# Minibinder substitutions against a Zn-dependent hydrolase

The target is a Zn-dependent hydrolase (glyoxylase) from Metallosphaera yellowstonensis.

Target sequence: MEGVNVIYTPGHTSDSVTLHLPHENVVIVGDILQGTGSGLRLPVIYEDKDQLLESVRRIASLNPQFVYVSHGTSGKPRWPDEIK

Starting binder sequence: MLTVIRDVRDERGRRYRVEADFRRRSDGSSVLVVARLRAGDTGALAILALRLRDGRIDVLAFATDRSVTPEERAALHRLLARALTPPIREFAQ

The two are predicted to dock like this:
């Protein structure tokens, strides 16, 4: 599909993926991040924290202008402190 | 960006809410629509991403929160399509 990149982003589950829309500079994440009023946070439950952090850092490196989450508030990203 | 919120019902009368963002690309060539379908106060049951360009609608992605049967998947897609058809028509005007 033109304009959609599928990125393997494991950690919450071993088969979690993220969709990257580079023309719009948007990502659509599954459950690897949740939205709050103060920014994005890691999900409470995950299979592998190190994998999860690696996946989130990879998504953050894309510098998206907007992150759509399955749970909570989607918006301009304010990344969790854990990935610093 | 324009955010549209629509309530829709399935064949059994169950209520769903669709929240859809319409985001115009900076060069004006296309519009990205990202719609989330919810039932009650849960996470999104489904997410649909569309690109609107030159009167065409391309489905970029359709994902569900959990594994569903093909029939359930089609029903979720129909709910999203029903909710999105009026605002897409208005936005294209």

All structures and binding outcomes described here are computed predictions, and none has been tested by experiment.

## 1. Candidate E71A

E71A is predicted to be binding-neutral. The substitution replaces an acidic side chain in the binder's first helix with a methyl group. Neither the starting binder nor this candidate settles into a reliable position on the target, so there are no contacts to compare. The starting binder remains the parent sequence.

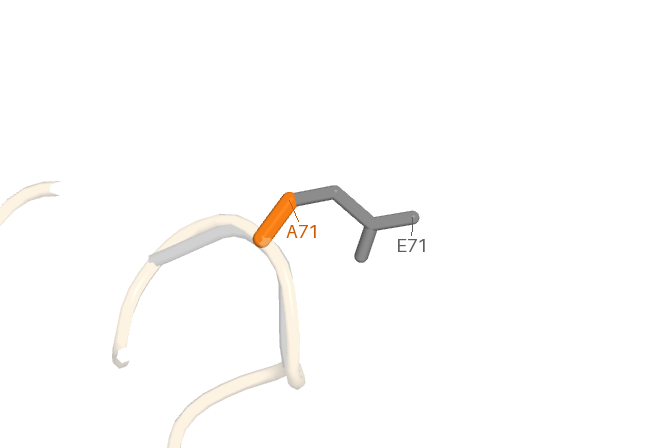
E71A with the earlier binder overlaid on the new pose, the old side chain in gray and the new in orange; target residues, blue in these close-ups, are too distant to appear. The close-ups each come from a single predicted structure, whose polar contacts are dashed; the text counts only contacts that most of the models share.

## 2. Candidate V34F

Introducing V34F brings a predicted decline in binding. A large aromatic ring takes the place of a compact, β-branched side chain on the binder's third strand. The binding mode is uncertain both before and after, so no particular contact accounts for the decline. V34 is kept.

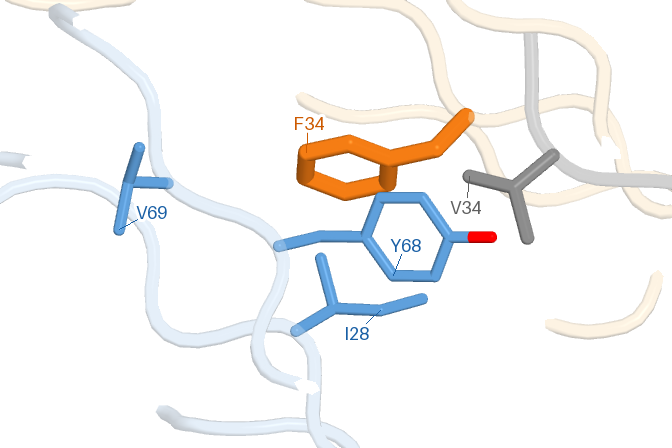
V34F, shown with target residues I28, Y68 and V69.

## 3. Candidate A63I

Where A63I is made, the binder's predicted affinity climbs. A defined binding mode now emerges, in which I63, on the binder's fifth strand, rests against L19 on a strand of the target. Isoleucine suits β-structure and offers more nonpolar surface than alanine, so it plausibly supplies a hydrophobic anchor that was missing. A63I enters the parent sequence.

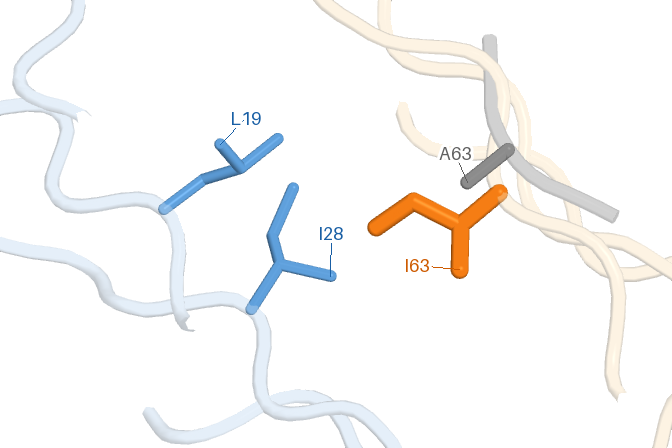
A63I, shown with target residues L19 and I28.

## 4. Candidate L32T

L32T makes predicted binding stronger. On the binder's third strand, L32 lies against target L21 and E24. Threonine gives up the L21 contact but stays against E24 and forms a hydrogen bond with it, suggesting that a small polar side chain suits this acidic loop residue better than leucine does.

Elsewhere, binder R23 comes to rest on target Y68. Binder D65 also approaches target D31, a potentially repulsive pairing that does not cancel the gain. L32T is carried forward.

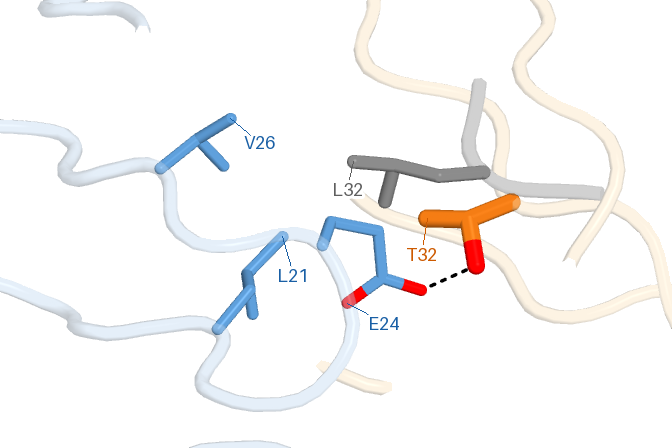
L32T, shown with target residues L21, E24 and V26.

## 5. Candidate D21W + R36Q

D21W + R36Q is a large loss for predicted binding. In the parent sequence, D21 on the binder's second strand lies against target Y68 and hydrogen-bonds to it, while R36 on the third strand hydrogen-bonds to target S74. The candidate has no dependable placement on the target. Tryptophan may be too bulky to stand in for aspartate, and glutamine may not reproduce the S74 bond, but their effects cannot be separated. Neither is kept.

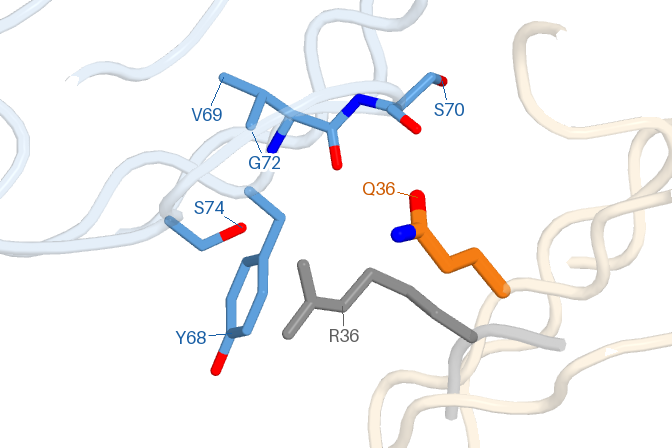
R36Q, shown with target residues Y68, V69, S70, G72 and S74.

## 6. Candidate A39E

With A39E, the prediction is a decline in binding. This binder loop position makes no lasting contact with the target as either alanine or glutamate. The only change noted is that binder D65 no longer sits near target D31, which should if anything relieve repulsion. The contacts therefore leave the decline unexplained, and A39 stays.

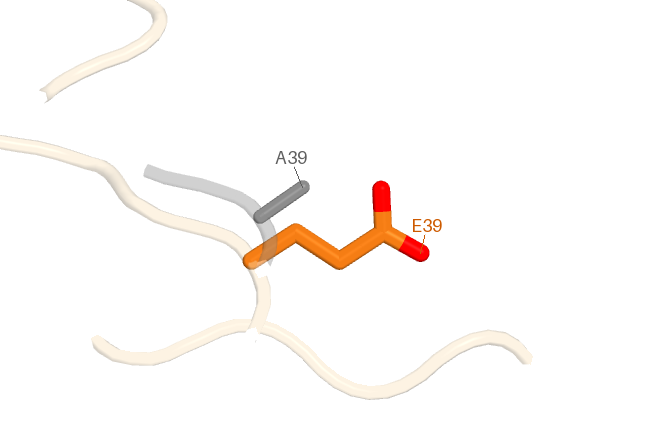
A39E, with no target residue near enough to be drawn.

## 7. Candidate L60K

Where L60K is made, predicted affinity falls sharply. L60, on the binder's fifth strand, makes a nonpolar contact with V4 near the target's N-terminus. With lysine there, the model can no longer place the binder reliably. A likely reason is that a charged group is costly to bury against valine, which cannot compensate for the water it sheds. The parent sequence keeps L60.

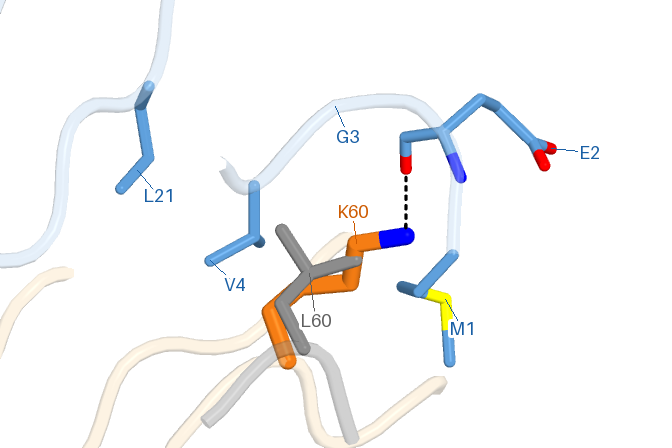
L60K, shown with target residues M1, E2, G3, V4 and L21.

## 8. Candidate R51M

R51M makes predicted binding weaker. R51, on the binder's fourth strand, forms a salt bridge with target E24. Methionine is also long and flexible, but it is uncharged and holds no persistent contact with the target. This suggests that the value of arginine lies in its charged tip more than in its reach alone. R51 is retained.

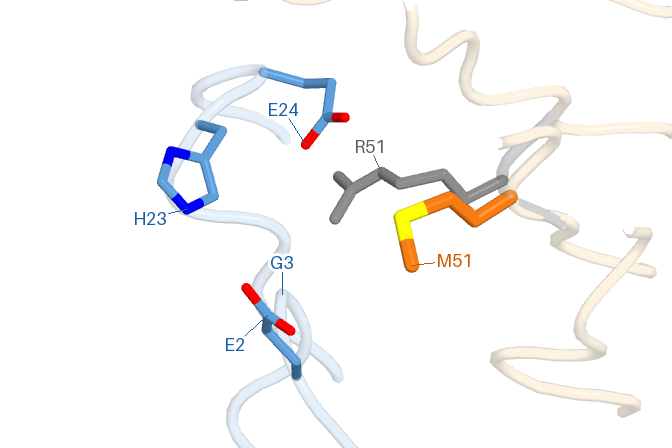
R51M, shown with target residues E2, G3, H23 and E24.

## 9. Candidate V34R

V34R is a large loss for predicted binding. In the current parent sequence, binder V34 sits against the ring of target Y68, and with arginine the binding mode becomes uncertain. A long, charged side chain probably fits poorly in this closely fitted nonpolar site. Phenylalanine also fared worse here, although in a binder without a defined pose, so bulk may matter as well as charge. V34 stays.

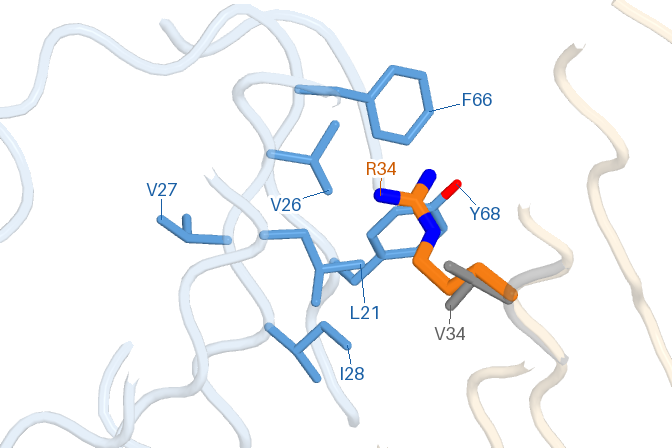
V34R overlaid on the parent sequence's pose, with target residues L21, V26, V27, I28, F66 and Y68.

## 10. Candidate V34A + R51T

Introducing V34A + R51T brings a steep decline in predicted binding. Alanine shortens the binder side chain that meets target Y68, and threonine removes the charge that pairs with target E24. No reliable arrangement of the complex remains. The fall exceeds that for R51M alone, which hints that the smaller residue at 34 adds to the damage, but threonine is not methionine and neither substitution is isolated. Both are discarded.

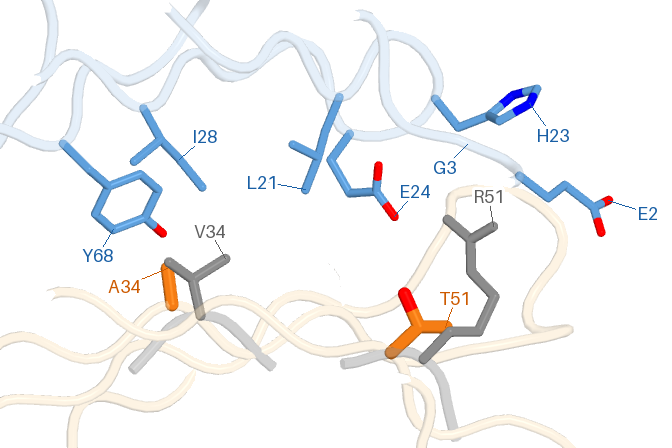
V34A + R51T, shown with target residues including E2, L21, E24, I28 and Y68.

## 11. Candidate R23I

Where R23I is made, predicted affinity is essentially preserved. R23, on the binder's second strand, lies along target Y68 and hydrogen-bonds to it. Isoleucine loses both interactions and leans against target E24 instead. The new contact may offset the loss, and the hydrogen bond appears dispensable in this background. With no clear gain, the parent sequence keeps R23.

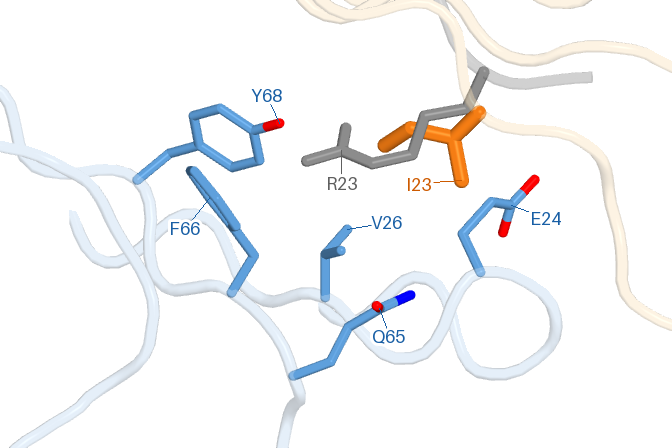
R23I, shown with target residues E24, V26, Q65, F66 and Y68.

## 12. Candidate F62A

F62A makes predicted binding much stronger. F62, on the binder's fifth strand, has no consistent contact with the target, and alanine only grazes target L19. The main changes occur elsewhere: binder V34 now meets target I28, and binder A49 meets target L21. Binder R25 trades a hydrogen bond to target H23 for a salt bridge with target E24.

The benefit thus seems indirect. Removing the bulky ring may let the binder's sheet settle more closely onto the target's hydrophobic strands. F62A joins the parent sequence.

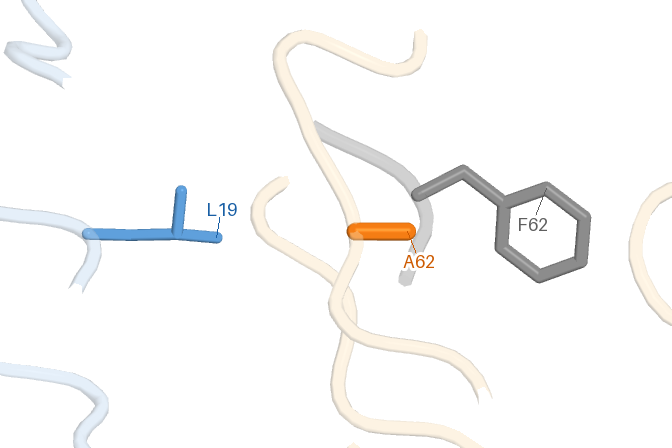
F62A, shown with target residue L19.

## 13. Candidate R23K

R23K is a loss for predicted binding. Binder R23 now rests against target E24 and Y68 and hydrogen-bonds to the latter. Lysine keeps the positive charge, yet loses Y68 and only brushes target E24 and Q65. A new contact between binder I47 and target V69 does not make up the difference.

Since isoleucine was tolerated in an earlier parent sequence, a snug fit at this position may count for more than charge. R23 is kept.

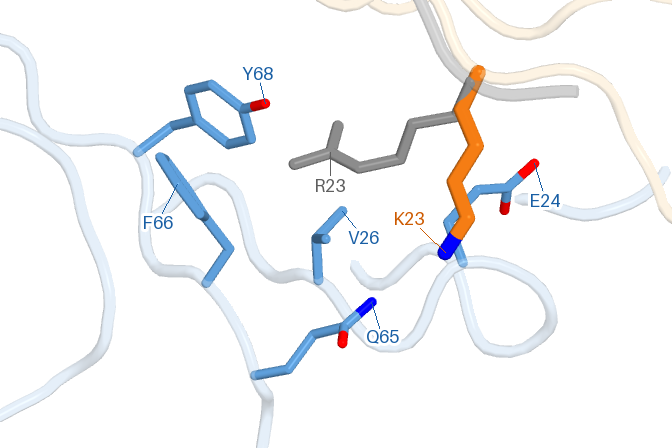
R23K, shown with target residues E24, V26, Q65, F66 and Y68.

## 14. Candidate H77Q

Introducing H77Q gives no appreciable shift in predicted binding. The position lies in the binder's first helix, where neither histidine nor glutamine engages the target in a sustained way. An exchange of polar residues outside the interface would be expected to matter little. The parent sequence is unchanged.

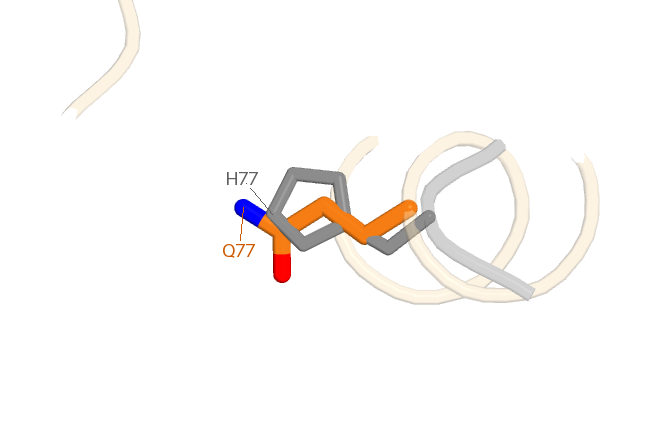
H77Q, with no target residue within drawing range.

## 15. Candidate F22L + R36E

Where F22L + R36E is made, predicted affinity climbs. Position 22, on the binder's second strand, stays out of regular contact with the target as either residue. At binder position 36, glutamate preserves the hydrogen bond to target S74 and adds contact with target Y68. A serine hydroxyl can both donate and accept hydrogen bonds, which may explain why the charge reversal is tolerated.

Binder I47 also gains contact with target Y68, and binder R51 hydrogen-bonds to the backbone of target E2. Binder R25 leaves its salt bridge with target E24 and again bonds to target H23. Although R36E is the substitution at the interface, F22L could act through the binder's fold, so the gain belongs to the pair. Both are carried forward.

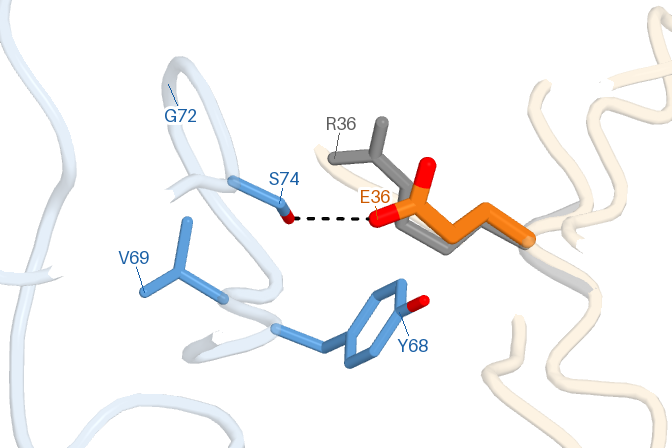
R36E, shown with target residues Y68, V69, G72 and S74.

## 16. Candidate E36N

E36N leaves predicted binding about the same. The shorter, neutral asparagine loses the binder's contacts from this position to target Y68 and S74, and makes only glancing contact with target V69. The small effect suggests that these glutamate interactions are not essential, and cautions against crediting the preceding gain to them. E36 remains in the parent sequence.

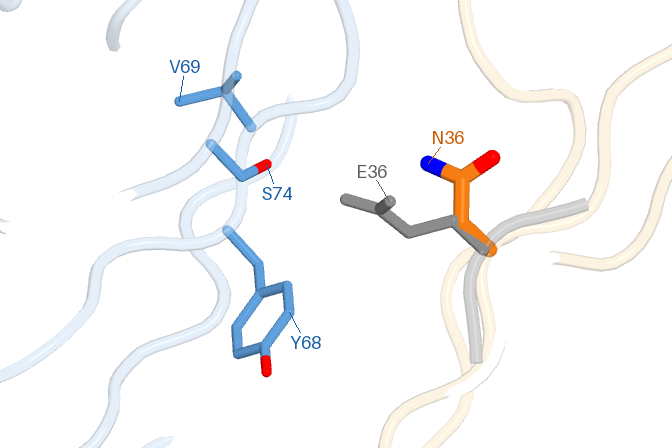
E36N, shown with target residues Y68, V69 and S74.

## 17. Candidate R38T + L60F

R38T + L60F is a loss for predicted binding. R38, on the binder's third strand, skims target V69, S70 and G72, and threonine loses these light contacts. On the fifth strand, F60 keeps the contact with target V4 and extends to target L21. Binder I47 gains target V69 and binder A61 gains target V4, but the salt bridge between binder R51 and target E24 disappears.

That loss may outweigh the added nonpolar contact, consistent with the result for R51M. Which substitution is responsible is unresolved, and neither is adopted.

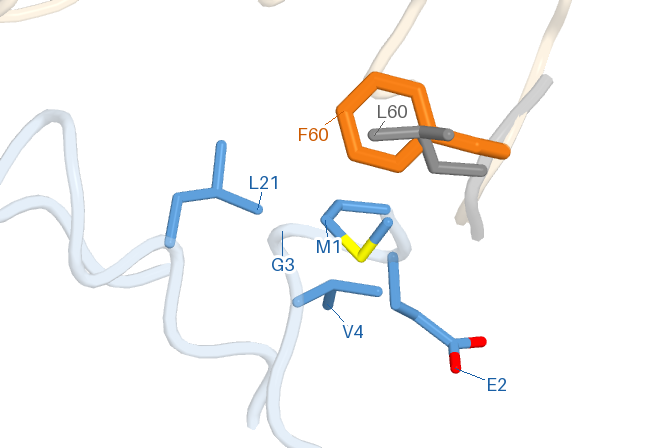
L60F, shown with target residues M1, E2, G3, V4 and L21.

## Final design and target preferences

The best design overall is candidate 15, which carries F22L + L32T + R36E + F62A + A63I relative to the start. Its predicted binding is far better than that of the starting binder, and its interface is modelled with confidence.

Final binder sequence: MLTVIRDVRDERGRRYRVEADLRRRSDGSSVTVVAELRAGDTGALAILALRLRDGRIDVLAAITDRSVTPEERAALHRLLARALTPPIREFAQ

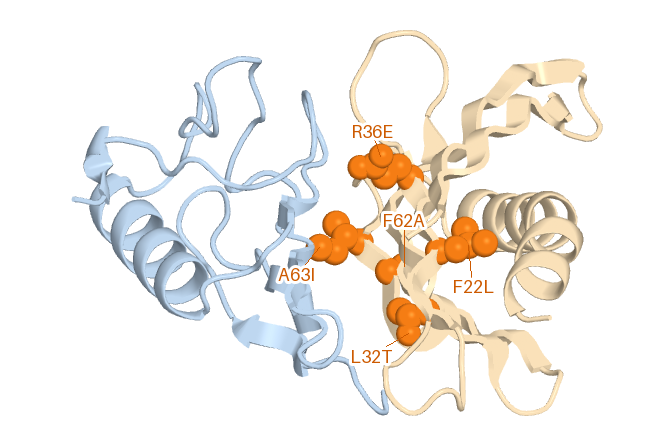
The final complex, with the target in pale blue, the binder in pale orange and the side chains that differ from the start as orange spheres.

The predictions favor a binder sheet that presents small or medium-sized aliphatic side chains to the target's hydrophobic face. Binder I63 covers target L19, I28 and G30, while binder V34 and I47 meet target I28 and Y68. Binder A61, A49 and L60 lie against target L19, L21 and V4, respectively. Alanine is strongly preferred to phenylalanine at binder position 62, apparently because it allows neighboring contacts to form.

Around this center, the predictions favor polar partners. Target E24 takes a hydrogen bond from binder T32 and a salt bridge from binder R51, and target Y68 hydrogen-bonds with binder D21 and R23. Binder position 36 tolerates either glutamate or asparagine. The final model also has salt bridges from binder R53 to target E2 and from binder R66 to target D15, a hydrogen bond from binder R25 to target H23, and a backbone hydrogen bond between binder A44 and target S70, though none of these positions was varied.

The predictions argue against positive charge at binder positions 34 and 60, a bulky ring at 34 or 62, lysine at 23, and removal of the charge at 51. Added nonpolar contact is no guarantee of better predicted binding, particularly when the salt bridge from binder R51 to target E24 is lost along the way.